The target is pyridoxal phosphate homeostasis protein.

Target sequence: MSIQSTYREIRKTVPADVDILLACKTRTPEEVLAAIDAGATDLGHNYVQEAESMAAALGERSGAVRWHMIGPLQKNKINKALRLFDVIQTVHSFKQAQEIQKRAEAVGKHLTVYIEVNIGEESAKSGVPPEQEVLEKLAREISGLKNLRLEGLMTMGPFYDDPEAIRPYFRKTRQIFDHIRSLKVPGLDLTVLSMGMSDSYRVAIEEGSTMIRLGTIVFGPRQT

Starting nanobody (VHH), numbered sequentially along the chain: QVQLQESGGGLVQPGGSLRLSCAASGFTLSEYRMYWVRQAPEKGLEWVSVIKDGGIGIYYADSVKGRFTVSRDNAKNTLYLQMNSLKPEDAAQYYCAKGRPGRGALAFDVRGQGTQVTVSS

In silico complex, binder last:
């Protein structure tokens, strides 16, 4: 099946109120254009330089989609990221949020951020510990930054061969998301829960994901 | 209360020009991606252009590039679309929009009532 047909079939089976983000790491402009032609609206990149090259190759078509940073964002890459990305999904500390705020304010940029949650509590993984009080405090702190709109949480979840083994982690992430929403913090409105990838997105949707991040199921195996 | 009001539509001959305006109230227009979209009779919404916040990143659909120019006046909180070299296929209801293209193409949080552009001899 073509990328276009595959994307259209998946879009039909995914609830209309769930966003599909396409993970574009290692994909060609031709593959990404095929997905855009099929109706894709959100692209994710792990690396700022790769995203910049993709946007240049897409030309005017780069305006047809939102650009998401889904990988770690180093301090020295923030200025470049702000020229392209609409959303940074990997914010993991108030210090990092303040560094983004300072640079965004200097250029008049406003953008959306999500907090990345290390729901598996793996010490080698990115993200904030999955403790409600820690995440609540961080959410309140970020909501005070005038150039950043804190709109969501993101998690990768731990890797398991069986996607049902991931379900408790997605459920916990949804519970934290709902808890923070229940606080009714002025200026803070979490509307996006970014979780679920090619092997796990059906389980993630069942557990309340509002954005899934698909790569291989749409584009096929990564090229090396 | 968040509102968008389009104006500046009308009847023009092929090759003519129009300038559309979109006045925003209840939010600061420069803080968001803003779109121009259009809808011809019996057709879906078609993306025309986007201006990203901060004024960097202005993009056009292939069908209008080189003929249309989007701009923004932050002091008036107003978005503009200058349309030159108009063609019969440009005839449509034009909307400005604030929002996200998620949940399917061209799903927007807010758009105005639109302004009609008619191109005829």
């Amino acid at each position: 099946m073509s990328i276009q047909s595959t994307y259209r079939e998946i879009r039909k089976t995914v609830p209309a109120d769930v966003d599909i983000l396409l993970a574009c790491k290692t994909r060609t402009p031709e593959e990404v254009l095929a997905a855009i032609d099929a109706g894709a609206t959100d692209l994710g990149h792990n690396y700022v330089q790769e995203a910049e090259s993709m946007a240049a190759a897409l030309g005017e078509r780069s305006g047809a989609v939102r650009w998401h940073m889904i990988g770690p964002l180093q301090k020295n890459k923030i200025n470049k990221a702000l020229r392209l990305f609409d959303v940074i999904q990997t914010v993991h500390s108030f210090k990092q949020a303040q560094e983004i705020q300072k640079r965004a304010e200097a250029v008049g940029k406003h953008l959306t951020v999500y907090i990345e949650v290390n729901i598996g509590e793996e010490s080698a993984k990115s993200g904030v510990p999955p403790e409600q009080e820690v995440l609540e405090k961080l959410a309140r702190e970020i909501s005070g930054l005038k150039n950043l709109r804190l709109e969501g949480l993101m998690t990768m979840g731990p890797f398991y061969d069986d996607p049902e083994a991931i379900r408790p982690y997605f459920r916990k992430t949804r519970q934290i998301f709902d808890h923070i929403r229940s606080l009714k913090v002025p200026g803070l409105d979490l509307t996006v829960l970014s979780m679920g990838m090619s092997d796990s997105y059906r389980v993630a949707i069942e557990e309340g994901s509002t954005m899934i991040r698909l790569g291989t199921i749409v584009f096929g195996p990564r090229q090396t | 209360q968040v509102q968008l009001q389009e104006s500046g539509g009308g009847l023009v001959q092929p090759g003519g020009s129009l300038r559309l305006s979109c006045a925003a109230s209840g939010f600061t227009l420069s803080e968001y991606r803003m779109y121009w979209v259009r809808q011809a009779p019996e057709k879906g919404l078609e993306w025309v252009s986007v201006i990203k916040d901060g004024g960097i990143g202005i993009y056009y659909a292939d069908s209008v590039k080189g003929r249309f120019t989007v701009s923004r006046d932050n002091a008036k909180n107003t978005l503009y679309l200058q349309m030159n070299s108009l063609k019969p296929e440009d005839a449509a209801q034009y909307y400005c929009a604030k929002g996200r293209p998620g949940r399917g193409a061209l799903a927007f949080d807010v758009r105005g009532q639109g302004t009609q552009v008619t191109v005829s001899s």

All structures and binding outcomes described here are computed predictions, and none comes from an experiment.

## Design 1: position 59

The CDR2 edit p.Tyr59Gln is strongly disfavored by the calculation. In the parent, here the starting nanobody, Tyr59 rests against target Glu60 and Gly63, whereas the glutamine variant cannot be placed reliably. A flexible amide is probably a poor substitute for a broad ring on this helical surface.

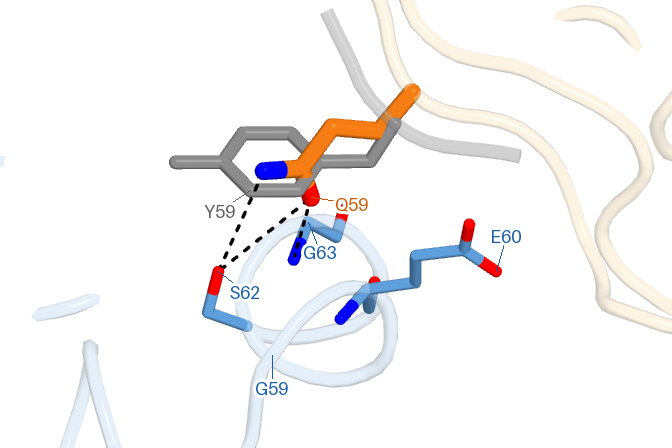
Binder edit p.Tyr59Gln, with the old side chain gray, the new one orange and target residues, including Glu60 and Gly63, blue. These views use one predicted model apiece and draw its polar contacts as dashes; the text goes by what most predictions agree on, which may be fewer bonds.

## Design 2: position 53

A large predicted loss follows p.Asp53Leu in CDR2. The parent's aspartate forms a salt bridge with target Lys109, hydrogen-bonds to the His110 backbone and packs against both. Leucine's side chain can supply neither polar interaction, which may explain why no dependable complex emerges.

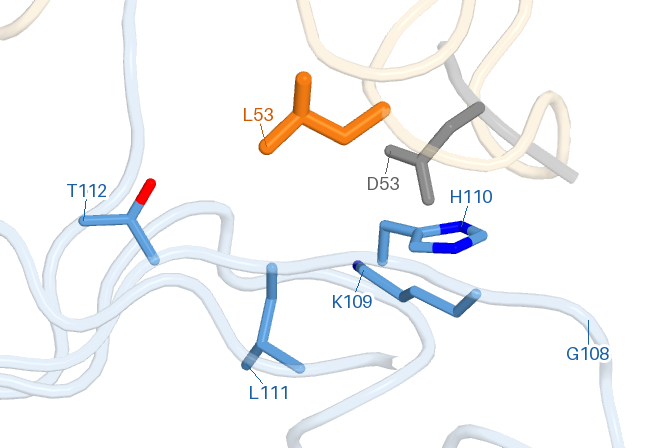
Binder edit p.Asp53Leu beside target Gly108, Lys109 and His110.

## Design 3: position 105

In CDR3, p.Ala105Leu leaves predicted binding essentially unchanged. Alanine only grazes target Thr41, and the larger leucine finds no lasting partner. Elsewhere, binder Lys52 approaches the similarly charged target Lys109. The edit is not kept.

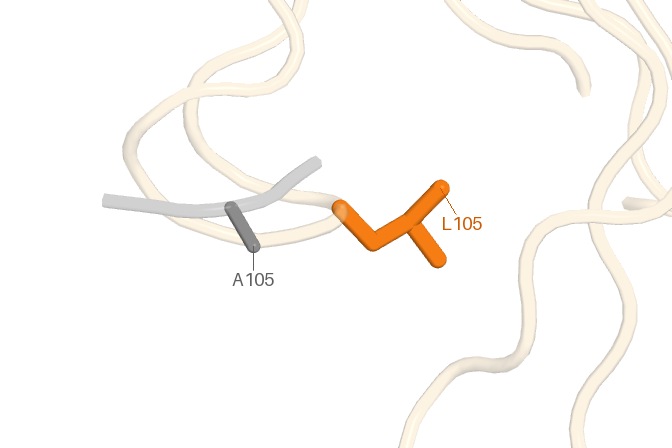
Binder edit p.Ala105Leu, with the parent superimposed on the new pose.

## Design 4: positions 56 and 100

Together, p.Ile56Phe in CDR2 and p.Arg100Leu in CDR3 are about neutral in the calculation. Phe56 lies against target Arg83, Val107 and Lys109, where isoleucine makes no stable contact. Leu100 replaces arginine's packing and like-charge proximity to target Arg66 with a backbone hydrogen bond. The effects may cancel or both be small, and the parent stays.

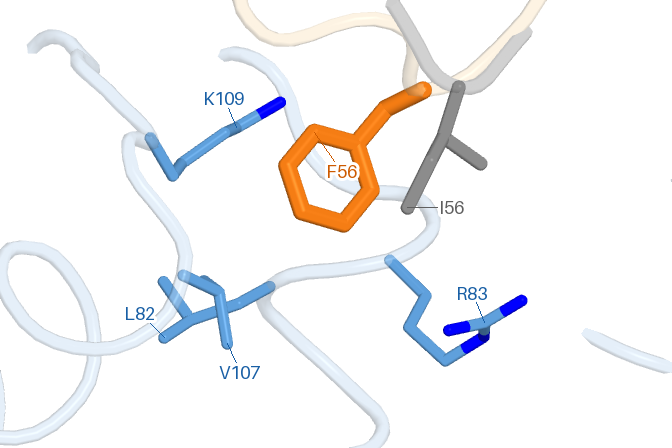
Binder edit p.Ile56Phe near target Arg83, Val107 and Lys109.

## Design 5: positions 31 and 59

Combining p.Glu31Trp in CDR1 with p.Tyr59Asn in CDR2 is predicted to impair binding severely. The parent's Glu31 packs against target His110 and makes a backbone hydrogen bond with Arg149; the variant has no trustworthy pose. Removing Tyr59 from target Glu60 and Gly63 may be enough, as design 1 suggests, but the edits' effects cannot be separated.

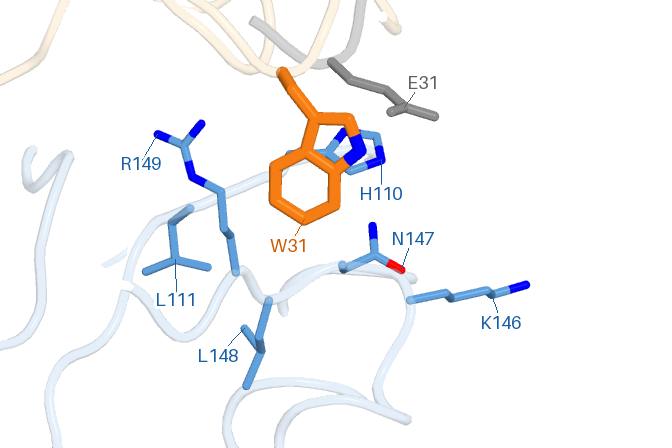
Binder edit p.Glu31Trp near target His110 and Arg149.

## Design 6: position 31

The calculation disfavors p.Glu31Leu. Leucine still touches target His110 but loses the backbone hydrogen bond with Arg149, and binder Arg33 loses its bond to the target Gly63 backbone. Nonpolar packing alone seems insufficient here, and the starting nanobody remains the parent.

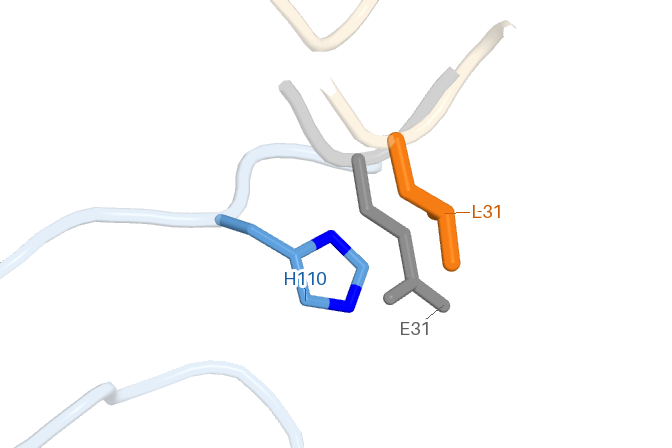
Binder edit p.Glu31Leu beside target His110.

## Design 7: positions 31 and 56

Pairing p.Glu31His with p.Ile56Phe gives a predicted gain. His31 preserves glutamate's contacts with target His110 and Arg149 and adds a hydrogen bond to His110. Phe56 again covers target Arg83, Val107 and Lys109, whose aliphatic portions can accommodate a ring, while binder Asp53 stops packing against target His110. Neither edit can be credited alone, and both enter the new parent.

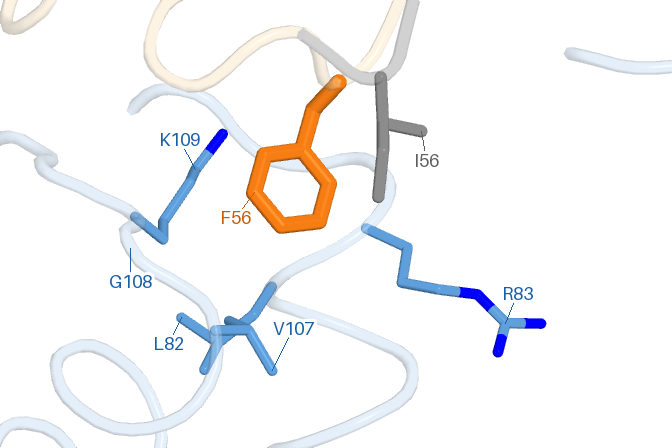
Binder edit p.Ile56Phe with target Arg83, Val107, Gly108 and Lys109.

## Design 8: position 54

The CDR2 edit p.Gly54Ile is predicted to impair binding and is dropped. A glancing contact with target Gly108 becomes fuller packing, and binder Asp53 no longer sits near the like charge of target Asp86. These changes do not explain the loss; the loop may need glycine's backbone freedom.

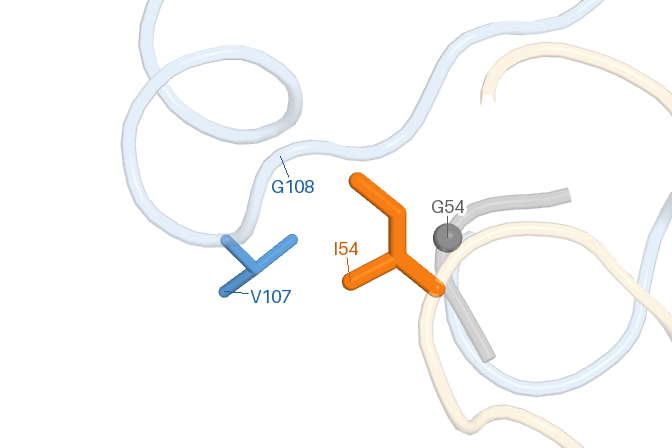
Binder edit p.Gly54Ile beside target Val107 and Gly108.

## Design 9: position 31

With p.His31Arg, the result is a predicted loss. Arginine keeps the packing against target His110 and the backbone bond with Arg149, but not the hydrogen bond to His110. Although binder Asp53 regains its packing on that target residue, a compact polar ring appears to suit position 31 better, and histidine stays.

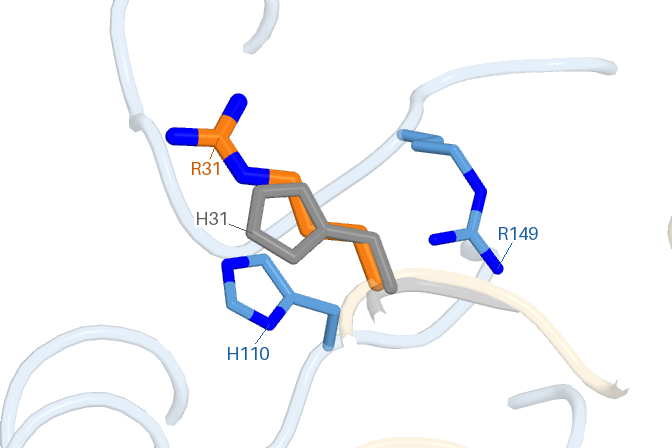
Binder edit p.His31Arg with target His110 and Arg149.

## Design 10: position 33

In CDR1, p.Arg33Lys is favored by the calculation and carried forward. Lysine retains the salt bridge to target Asp86 and the hydrogen bond to the Val65 backbone, giving up arginine's bond to Gly63 and packing against Arg66. As the pose shifts, binder Lys52 loses its salt bridge to target Asp86, while binder Asp53 moves away from that like charge and stops packing against target Lys109. The slimmer cation may allow better seating, though the contacts alone do not account for the gain.

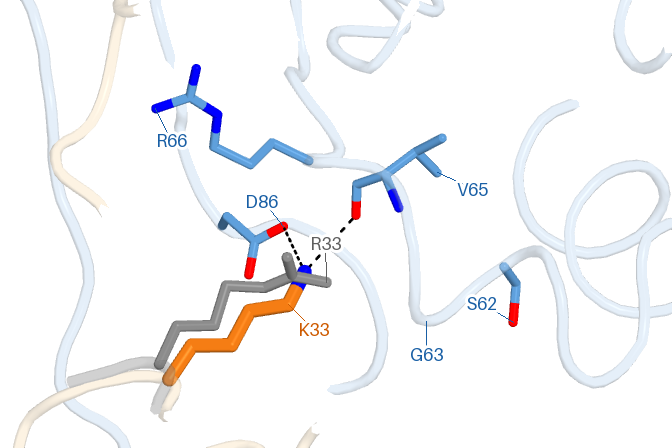
Binder edit p.Arg33Lys among target Gly63, Val65, Arg66 and Asp86.

## Design 11: position 53

Predicted binding is impaired by p.Asp53Ser. Serine maintains the hydrogen bond to the target His110 backbone but cannot form the salt bridge with Lys109. This suggests that the negative charge contributes, and aspartate is retained.

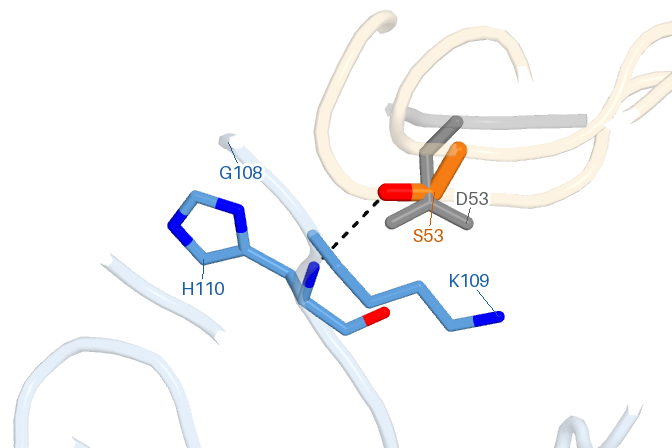
Binder edit p.Asp53Ser beside target Gly108, Lys109 and His110.

## Design 12: positions 32 and 50

The calculation disfavors p.Tyr32Gly in CDR1 combined with p.Val50Asn in CDR2. Glycine forfeits the tyrosine's contact with target Arg149, whereas Asn50, like valine, lies against target Gly63. Binder Asp53 recovers its packing on target Lys109. The missing ring, the added polarity at position 50 or both could be responsible, and neither edit is kept.

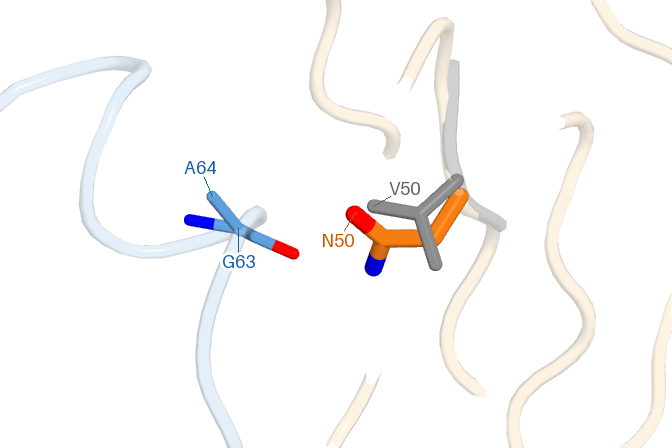
Binder edit p.Val50Asn near target Gly63 and Ala64.

## Design 13: position 102

The CDR3 edit p.Gly102Ala is predicted to improve binding and joins the parent. Glycine brushes several target residues, including Asp19 and Arg66, while alanine only skims Thr41. The pose shifts, however: binder Trp47 gains packing against target Glu60 and a hydrogen bond to the Gly63 backbone, and binder Pro101 settles on target Thr41. The benefit therefore seems indirect, perhaps arising from a more restricted loop conformation.

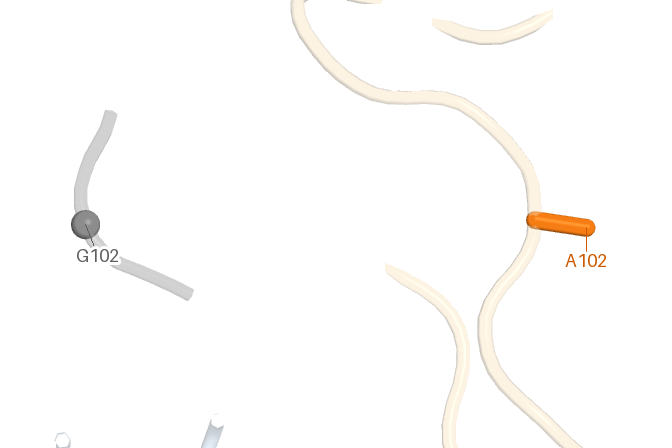
Binder edit p.Gly102Ala, with the parent superimposed on the new pose.

## Design 14: position 53

For p.Asp53Gln, the predicted loss is large, and no reliable pose is found. In this parent, Asp53 bonds to the target His110 backbone but no longer bridges to Lys109. Glutamine's greater length may thus matter alongside its lack of charge, and aspartate stays.

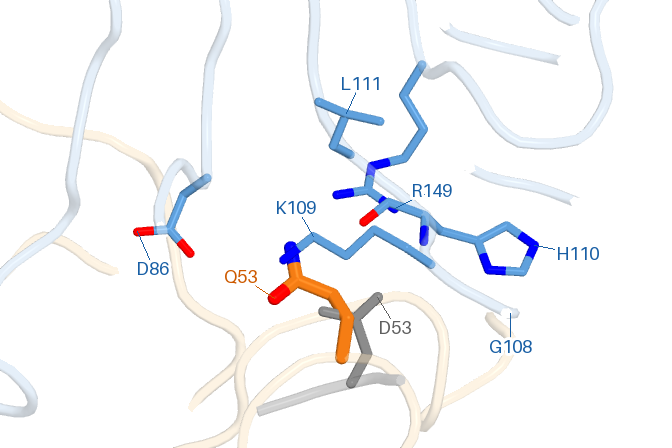
Binder edit p.Asp53Gln, overlaid on the parent's pose, near target Asp86, Lys109 and His110.

## Design 15: positions 35 and 106

Jointly, p.Tyr35Ile in CDR1 and p.Leu106Val in CDR3 are disfavored by the calculation and not adopted. Ile35 loses tyrosine's light contacts with target Gly63, Val65 and Arg66, and neither residue at position 106 engages the target steadily. Binder Lys52 gains a hydrogen bond to the target Leu84 backbone, but binder Lys33 loses packing against target Asp86, and binder Trp47 its bond to target Gly63. Either replaced residue may help position its neighbors.

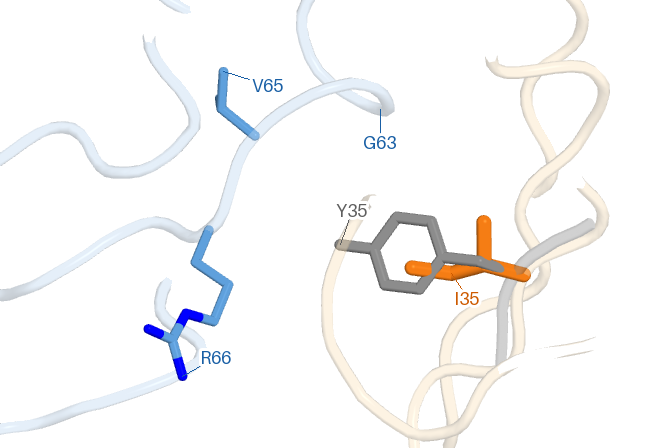
Binder edit p.Tyr35Ile near target Gly63, Val65 and Arg66.

## Final design and target preferences

Design 13 is the best overall, carrying p.Glu31His, p.Arg33Lys, p.Ile56Phe and p.Gly102Ala. It shows a large predicted gain over the starting nanobody and a confidently modelled interface.

Final sequence: QVQLQESGGGLVQPGGSLRLSCAASGFTLSHYKMYWVRQAPEKGLEWVSVIKDGGFGIYYADSVKGRFTVSRDNAKNTLYLQMNSLKPEDAAQYYCAKGRPARGALAFDVRGQGTQVTVSS

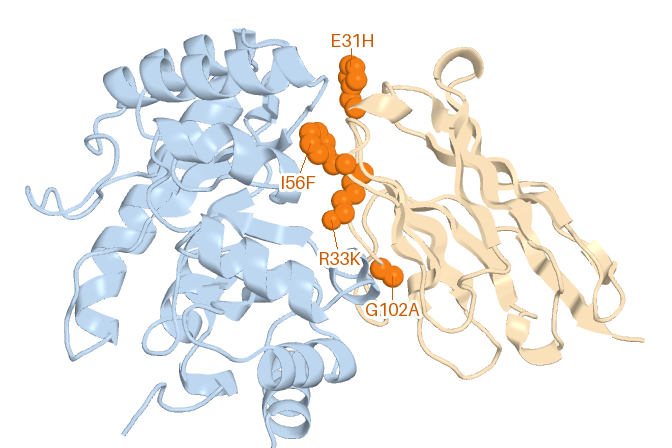
The final complex, with the target pale blue, the binder pale orange and side chains that differ from the start as orange spheres.

The predictions favor a binder that covers the target's Glu60–Ala64 stretch with Trp47, Val50 and an aromatic Tyr59, while binder Tyr60 and Lys65 make polar contacts with Glu60. They prefer lysine over arginine at position 33, facing target Asp86, and a short, acidic aspartate at 53, beside target Lys109 and His110. Histidine at 31, against target His110, and phenylalanine at 56, over target Arg83, Val107 and Lys109, are favored as a pair. In CDR3, alanine is preferred to glycine at 102, with binder Arg100 and Arg103 forming salt bridges to target Asp19.

The calculations argue against leucine, serine or glutamine at 53, glutamine at 59, leucine or arginine at 31, and isoleucine at 54. Removing binder Tyr32 or Tyr35 also looks unfavorable, although that evidence comes only from paired edits.